Designing a nanobody against a cupin domain protein

The target is a cupin domain-containing protein from Pseudomonadota: MPFFNLDDMPPAFVTPAHSTAHGCLVSGSGIEVGVFSYKAGQGAREHFHPQEQILVVLEGVARFTLNGETHEMGPRRAVVVPPMLPHRLEAVTDVTVVSSKTMIDGVGHRIG

The starting binder is a nanobody: EVQLVESGGGLVQPGGSLRLSCAASGFTGPFLQMAWFRQAPGKEREGVSGIEGDDGRTYYADSVKGRFTISSDNAKNTVYLQMNSLRPEDTAVYYCARNNIDPESDSFAGTPFYWGKGTLVTVSS

Residues are numbered sequentially along each chain, without an antibody numbering scheme. The site consists mostly of target loops, centred on Gly41 to Pro50 and flanked by His18, Met84, Pro86 and the strand residues Arg88 to Glu90. Every structure and effect described here comes from computation rather than measurement. All mutations are in the binder, and each mutant is built on the working design, the best so far.

Phe113Arg seems to diminish predicted affinity sharply. In the starting design, this CDR3 phenylalanine rests against target Glu46, His47, Phe48 and Pro86, and its backbone hydrogen-bonds to Glu46. With arginine, no reliable bound arrangement emerges. A flexible, charged chain is probably a poor substitute for a ring in such surroundings.

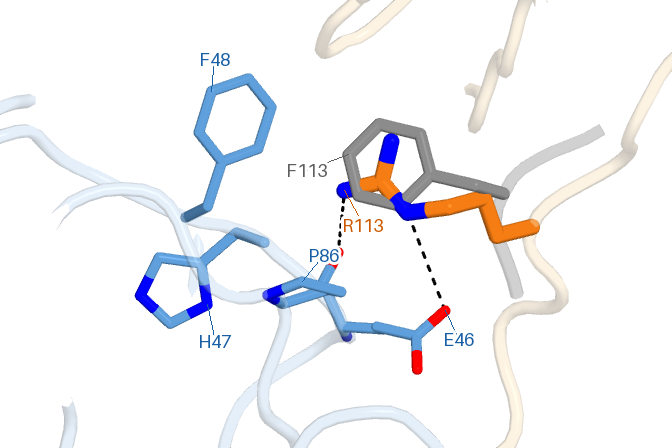
Phe113Arg near target Glu46, His47, Phe48 and Pro86, with the old side chain gray, the new one orange and the target's residues blue. Only one of the repeated predictions is pictured each time, with dashes for its possible hydrogen bonds; the description keeps to bonds found in a majority of the models.

Owing to Leu32Arg and Phe113Gln together, the modelled complex weakens greatly. Again the binder cannot be placed with confidence. The pair removes the ring at 113 and puts a positive charge in CDR1 where leucine lay against target Arg45. Either could be responsible.

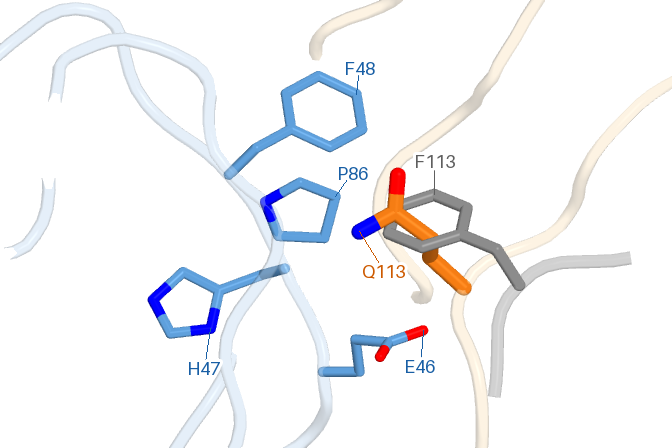
Phe113Gln near target Glu46, His47, Phe48 and Pro86.

Predicted binding by the Phe108Gln mutant trails far behind that of the working design. This CDR3 ring covers target His18, Ser19, Thr20, Gly43 and Arg45, whereas the glutamine mutant finds no dependable position. At this stage, the binder appears to lean on that broad contact.

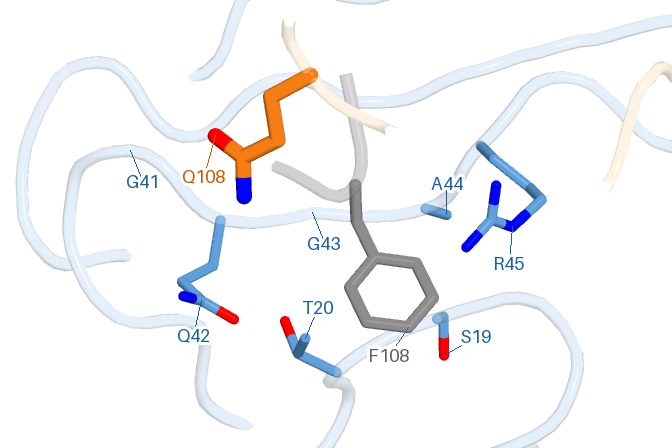
Phe108Gln, laid onto the earlier design's pose, near target Ser19, Thr20, Gly43 and Arg45.

The Ile101Asp mutant's computed grip on the target is tighter than before. Old and new CDR3 side chains alike only graze target Arg45, but binder Asn99 now settles against it. A negative charge near the arginine may help, although no salt bridge appears. This mutant becomes the working design.

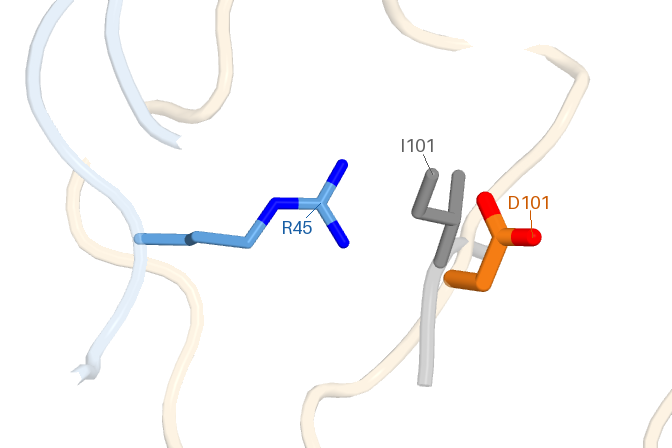
Ile101Asp near target Arg45.

According to the prediction, the Phe108Gly mutant binds far worse than the working design. Glycine gives up the ring's contacts, merely brushing target Arg45, and the binder shifts. Binder Leu32 leaves target Arg45, binder Gln33 loses its hydrogen bond to the target Phe48 backbone, and binder Glu44 approaches the like charge of target Glu69.

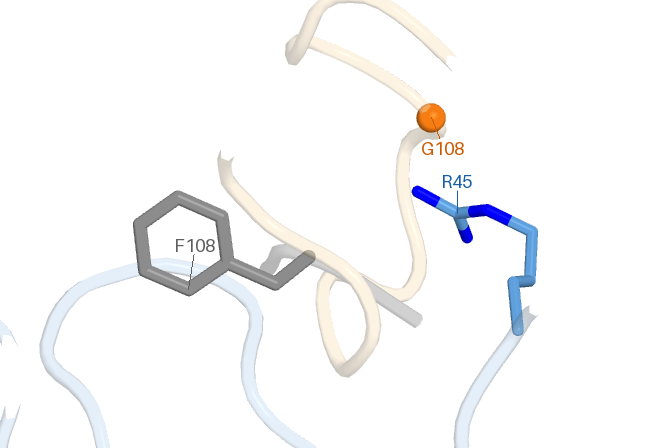
Phe108Gly near target Arg45, with the old binder laid onto the new pose.

Consider Met34Gln together with Phe108Gly. Relative to the working design, predicted affinity is raised. Gly108 skims target Ala44 and Arg45, and binder Asn99 gains a hydrogen bond to target His18. Since the glycine alone fares badly, Gln34 makes the difference in this pairing. Neither residue at this CDR1 position holds a steady target contact, so the effect is presumably indirect. Both mutations are carried forward.

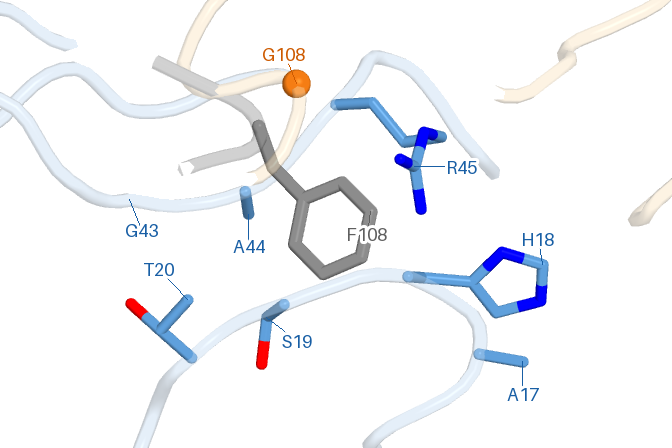
Phe108Gly near target His18, Ser19, Thr20, Ala44 and Arg45.

Gly53Ala seems to enhance predicted affinity. This CDR2 position has no lasting contact with the target before or after, so contacts do not explain the gain. Alanine restricts the backbone more than glycine and may steady the loop. It joins the working design.

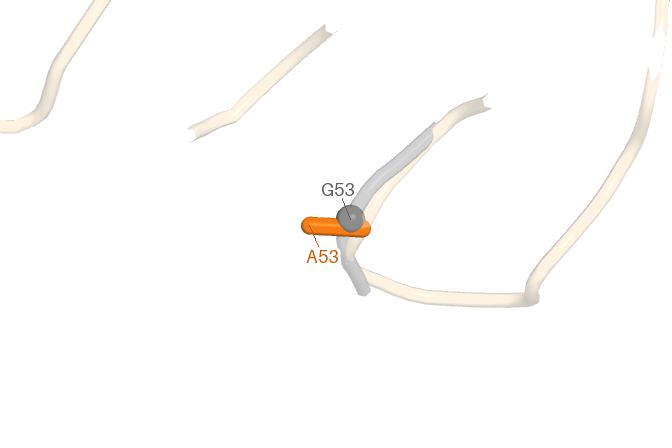
Gly53Ala, with no target residue close enough to be drawn.

With Gly108Ser, the modelled complex stays about as strong as before. By now Gly108 forms backbone-to-backbone hydrogen bonds with target Gly43 and Ala44. Serine keeps the Gly43 bond, suggesting that a small side chain can be accommodated. The working design retains glycine.

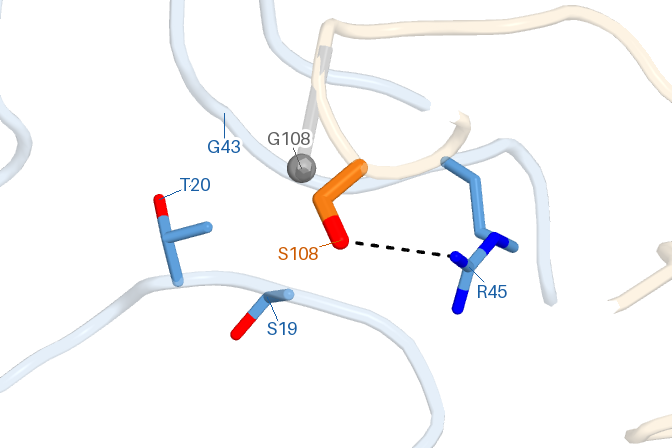
Gly108Ser near target Ser19, Thr20, Gly43 and Arg45.

Predicted binding by the mutant carrying Thr111His and Phe113Leu falls far short of the working design's. Histidine loses the backbone pairing that Thr111, in CDR3, makes with target Glu46, and leucine no longer reaches target His47. Backbone hydrogen bonds from the binder's framework to target Asn67 and Met84 also disappear. This pair alone cannot tell us which mutation matters more.

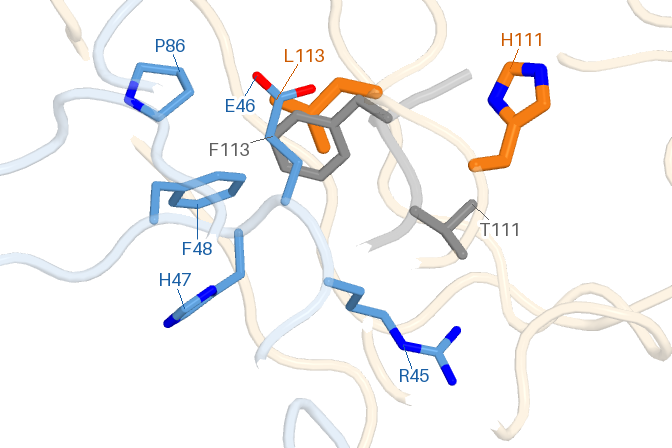
Phe113Leu and Thr111His near target Arg45, Glu46, His47, Phe48 and Pro86.

With Leu32Ile and Glu52His, the binder's expected grip is looser than before. Isoleucine adds contact with target Ala17 and His18, but histidine gives up the hydrogen bond from Glu52, in CDR2, to target His18. Losing that polar partner may outweigh the extra packing, though neither mutation is tested alone.

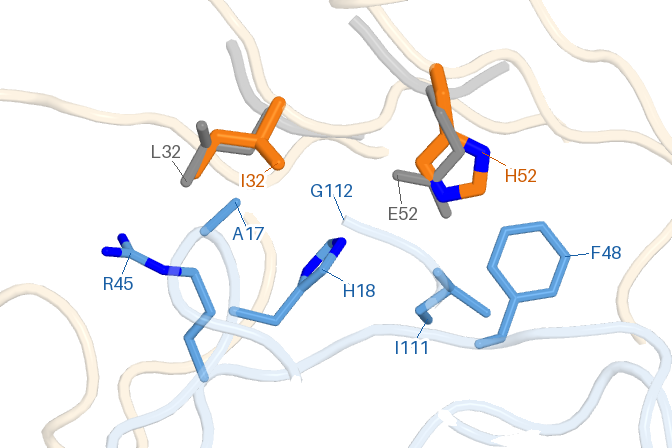
Leu32Ile and Glu52His near target Ala17, His18, Arg45 and Ile111.

According to the prediction, the mutant with Gly50Arg and Ser107Tyr binds far worse than the working design. Arg50, in CDR2, lies against target Phe48 and hydrogen-bonds to its backbone, while binder Gln33 loses those same interactions, as though crowded out. In CDR3, position 107 merely trades a faint contact with target Thr20 for one with Arg45. The two effects cannot be separated.

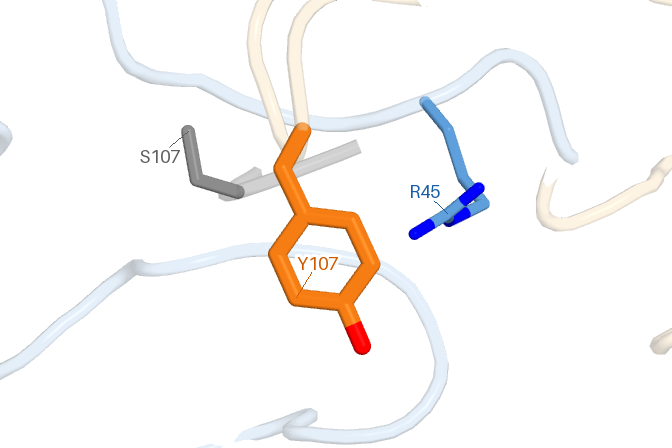
Ser107Tyr near target Arg45.

Consider Gly108Ala with Phe113Tyr. Relative to the working design, computed affinity is neither appreciably raised nor lowered. Alanine, like serine, keeps the backbone bond to target Gly43. Tyrosine preserves the ring's contacts and adds a hydrogen bond to the target Phe48 backbone, consistent with a preference for aromatic residues here. Neither mutation is adopted.

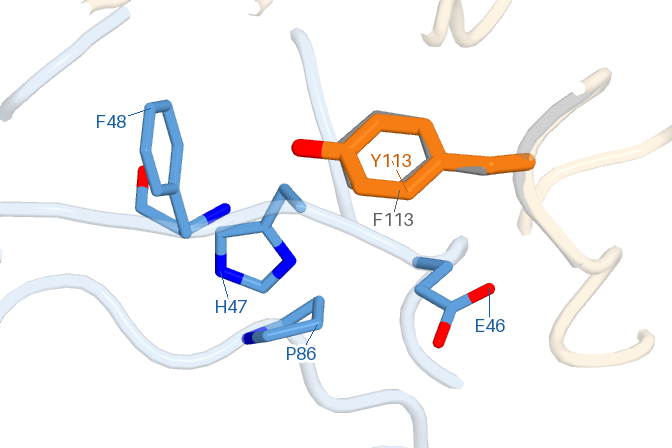
Phe113Tyr near target Glu46, His47, Phe48 and Pro86.

Leu32Gly combined with Pro112Gln seems to diminish predicted affinity. Glycine leaves only a glancing contact with target Arg45, while glutamine, in CDR3, still lies against target Arg88. The hydrogen bonds from binder Asn99 to target His18 and from binder Gly108 to target Gly43 are lost. Reduced packing, a loop loosened by removing proline, or both could be the cause.

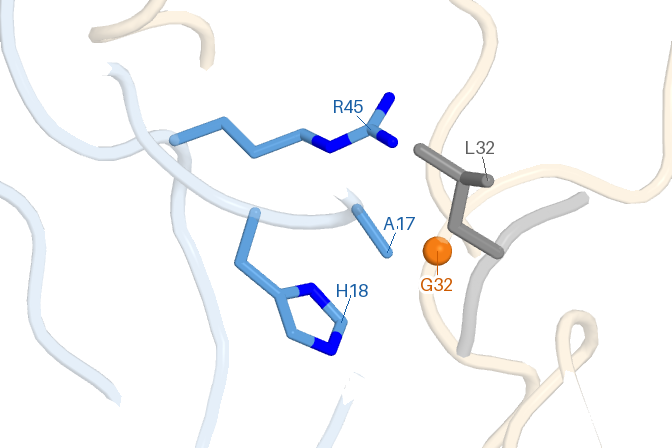
Leu32Gly near target Ala17, His18 and Arg45.

Owing to Phe113Leu, now on its own, the modelled complex weakens greatly. Leucine keeps its hold on target Glu46 and Pro86 but misses His47, and binder Gly47 loses its backbone pairing with target Met84. Hydrophobicity alone appears insufficient, and the flat ring probably matters. This mutation could account for the earlier loss alongside Thr111His.

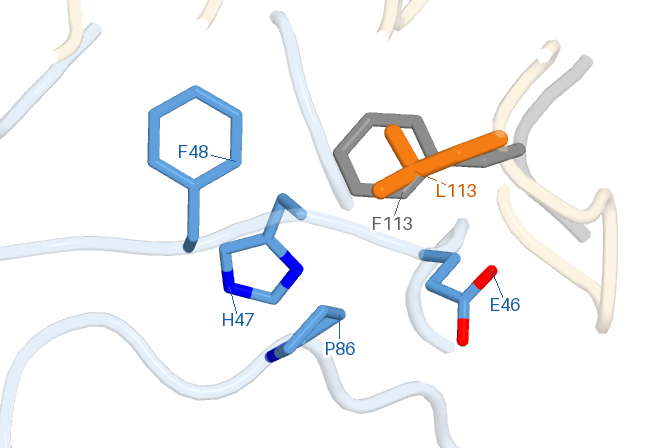
Phe113Leu near target Glu46, His47, Phe48 and Pro86.

Predicted binding by the Ala109Leu mutant lags far behind that of the working design. Alanine, in CDR3, sits lightly beside target Gly41, Gln42, Gly43 and Leu89, whereas leucine presses against Gln42, Gly43, Arg88 and Glu90. Meanwhile binder Asn99 loses target His18 and Arg45, and binder Gly108 loses its bond to target Gly43. The added bulk probably pushes the loop out of place.

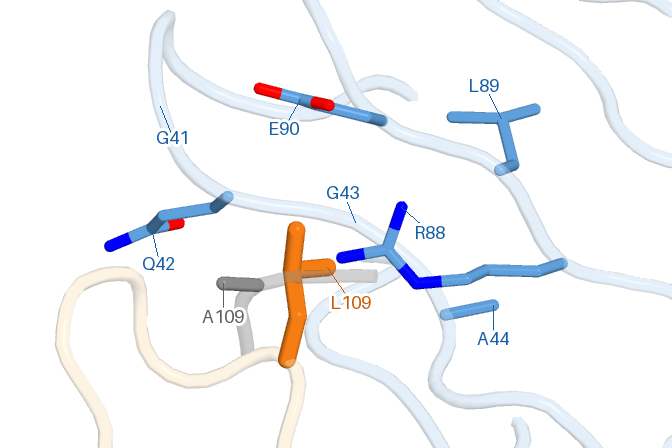
Ala109Leu near target Gln42, Gly43, Arg88 and Glu90.

The Tyr59Arg mutant's computed grip is looser than before. This CDR2 tyrosine lies across target His49, Pro50 and Met84, and arginine keeps Pro50 and Met84 but not His49. An aromatic face likely suits this fairly nonpolar patch better than a charged chain.

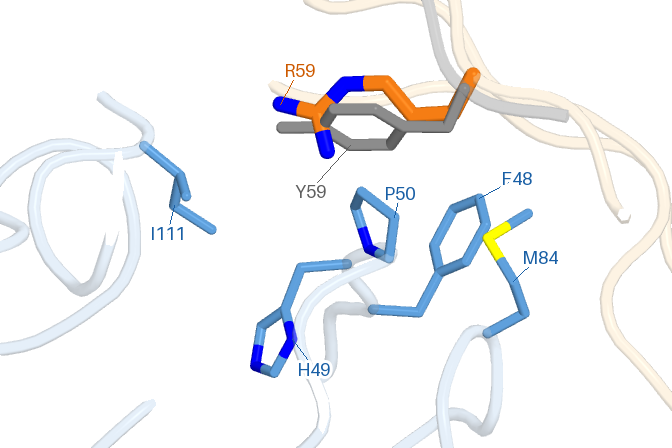
Tyr59Arg near target His49, Pro50 and Met84.

According to the prediction, the mutant with Asp54Asn and Asp106Glu binds much as the working design does. Asn54, in CDR2, makes fuller contact with target Gly112, while Glu106, in CDR3, loses a slight contact with target Arg45. These look like conservative changes at the rim of the interface, and neither is kept.

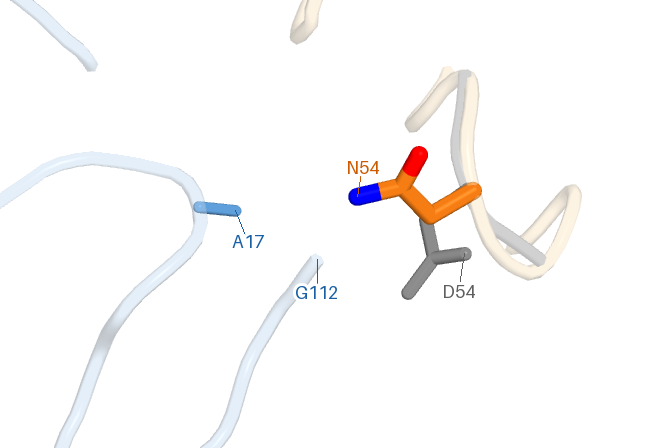
Asp54Asn near target Ala17 and Gly112.

Consider Ala109Lys with Phe113Lys. Relative to the working design, predicted affinity is greatly lowered. Lys109 leaves the niche beside target Gly41 to Gly43, and Lys113 touches only target Glu46, without the backbone hydrogen bond. The framework's bonds to target Asn67 and Met84 also go. Both positions have proved sensitive separately, so either lysine may be responsible.

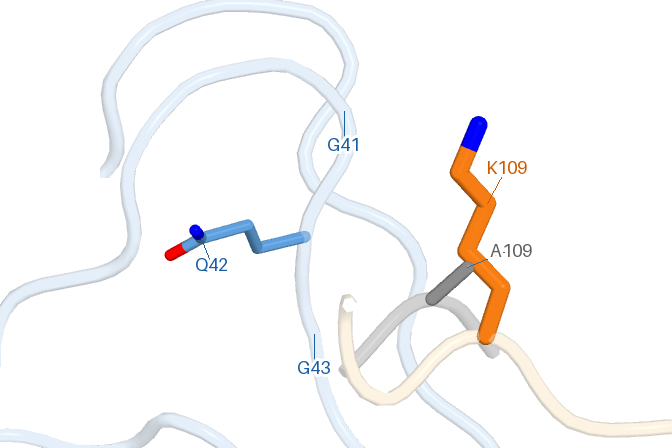
Ala109Lys near target Gly41, Gln42 and Gly43.

Gly110Leu seems to diminish predicted affinity. This CDR3 position keeps its backbone hydrogen bond to target Arg88 and gains contact with target Glu90, but binder Gly108 again loses its bond to target Gly43. As at 109, a larger side chain may disturb the neighbouring backbone.

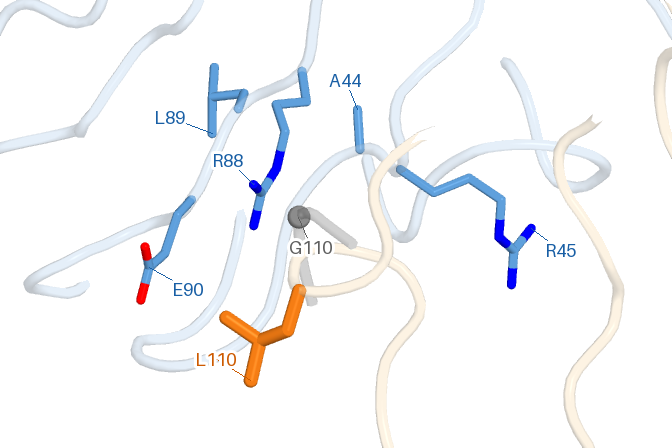
Gly110Leu near target Arg88 and Glu90.

The best design overall carries Met34Gln, Gly53Ala, Ile101Asp and Phe108Gly. It is predicted to bind far better than the starting nanobody, with a confidently modelled interface.

Its sequence is: EVQLVESGGGLVQPGGSLRLSCAASGFTGPFLQQAWFRQAPGKEREGVSGIEADDGRTYYADSVKGRFTISSDNAKNTVYLQMNSLRPEDTAVYYCARNNDDPESDSGAGTPFYWGKGTLVTVSS

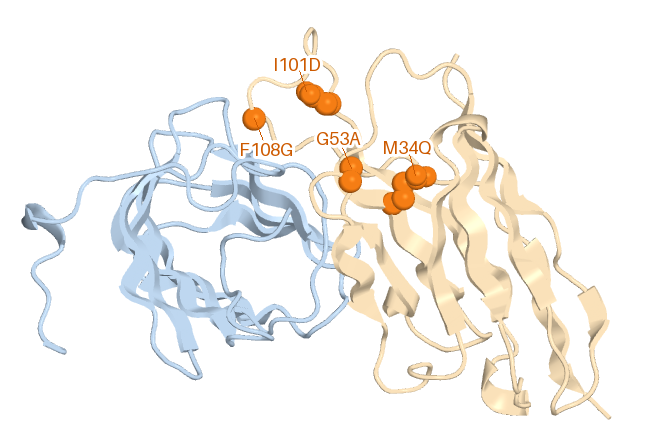
The final complex, with the target pale blue, the binder pale orange and the side chains that differ from the start as orange spheres.

The predictions favor a binder that lays its CDR3 backbone along the target, with Gly108 bonding to target Gly43 and Ala44, Gly110 to target Arg88, and Thr111 to target Glu46. Small residues suit binder positions 109 and 110. They also suit 108 once Gln34 is present, though removing Phe108 without it is costly. Position 113 calls for an aromatic ring against target Glu46, His47 and Pro86, and tyrosine is preferred to arginine at 59, over target His49, Pro50 and Met84.

Around these, the favored design keeps polar Glu52 and Asn99 bonded to target His18, Gln33 against target Phe48, and Leu32 and acidic Asp101 near target Arg45, with Ala53 helping from outside the interface. The predictions argue against non-aromatic residues at 113, bulk at 109 or 110, and new contacts gained at the expense of existing hydrogen bonds.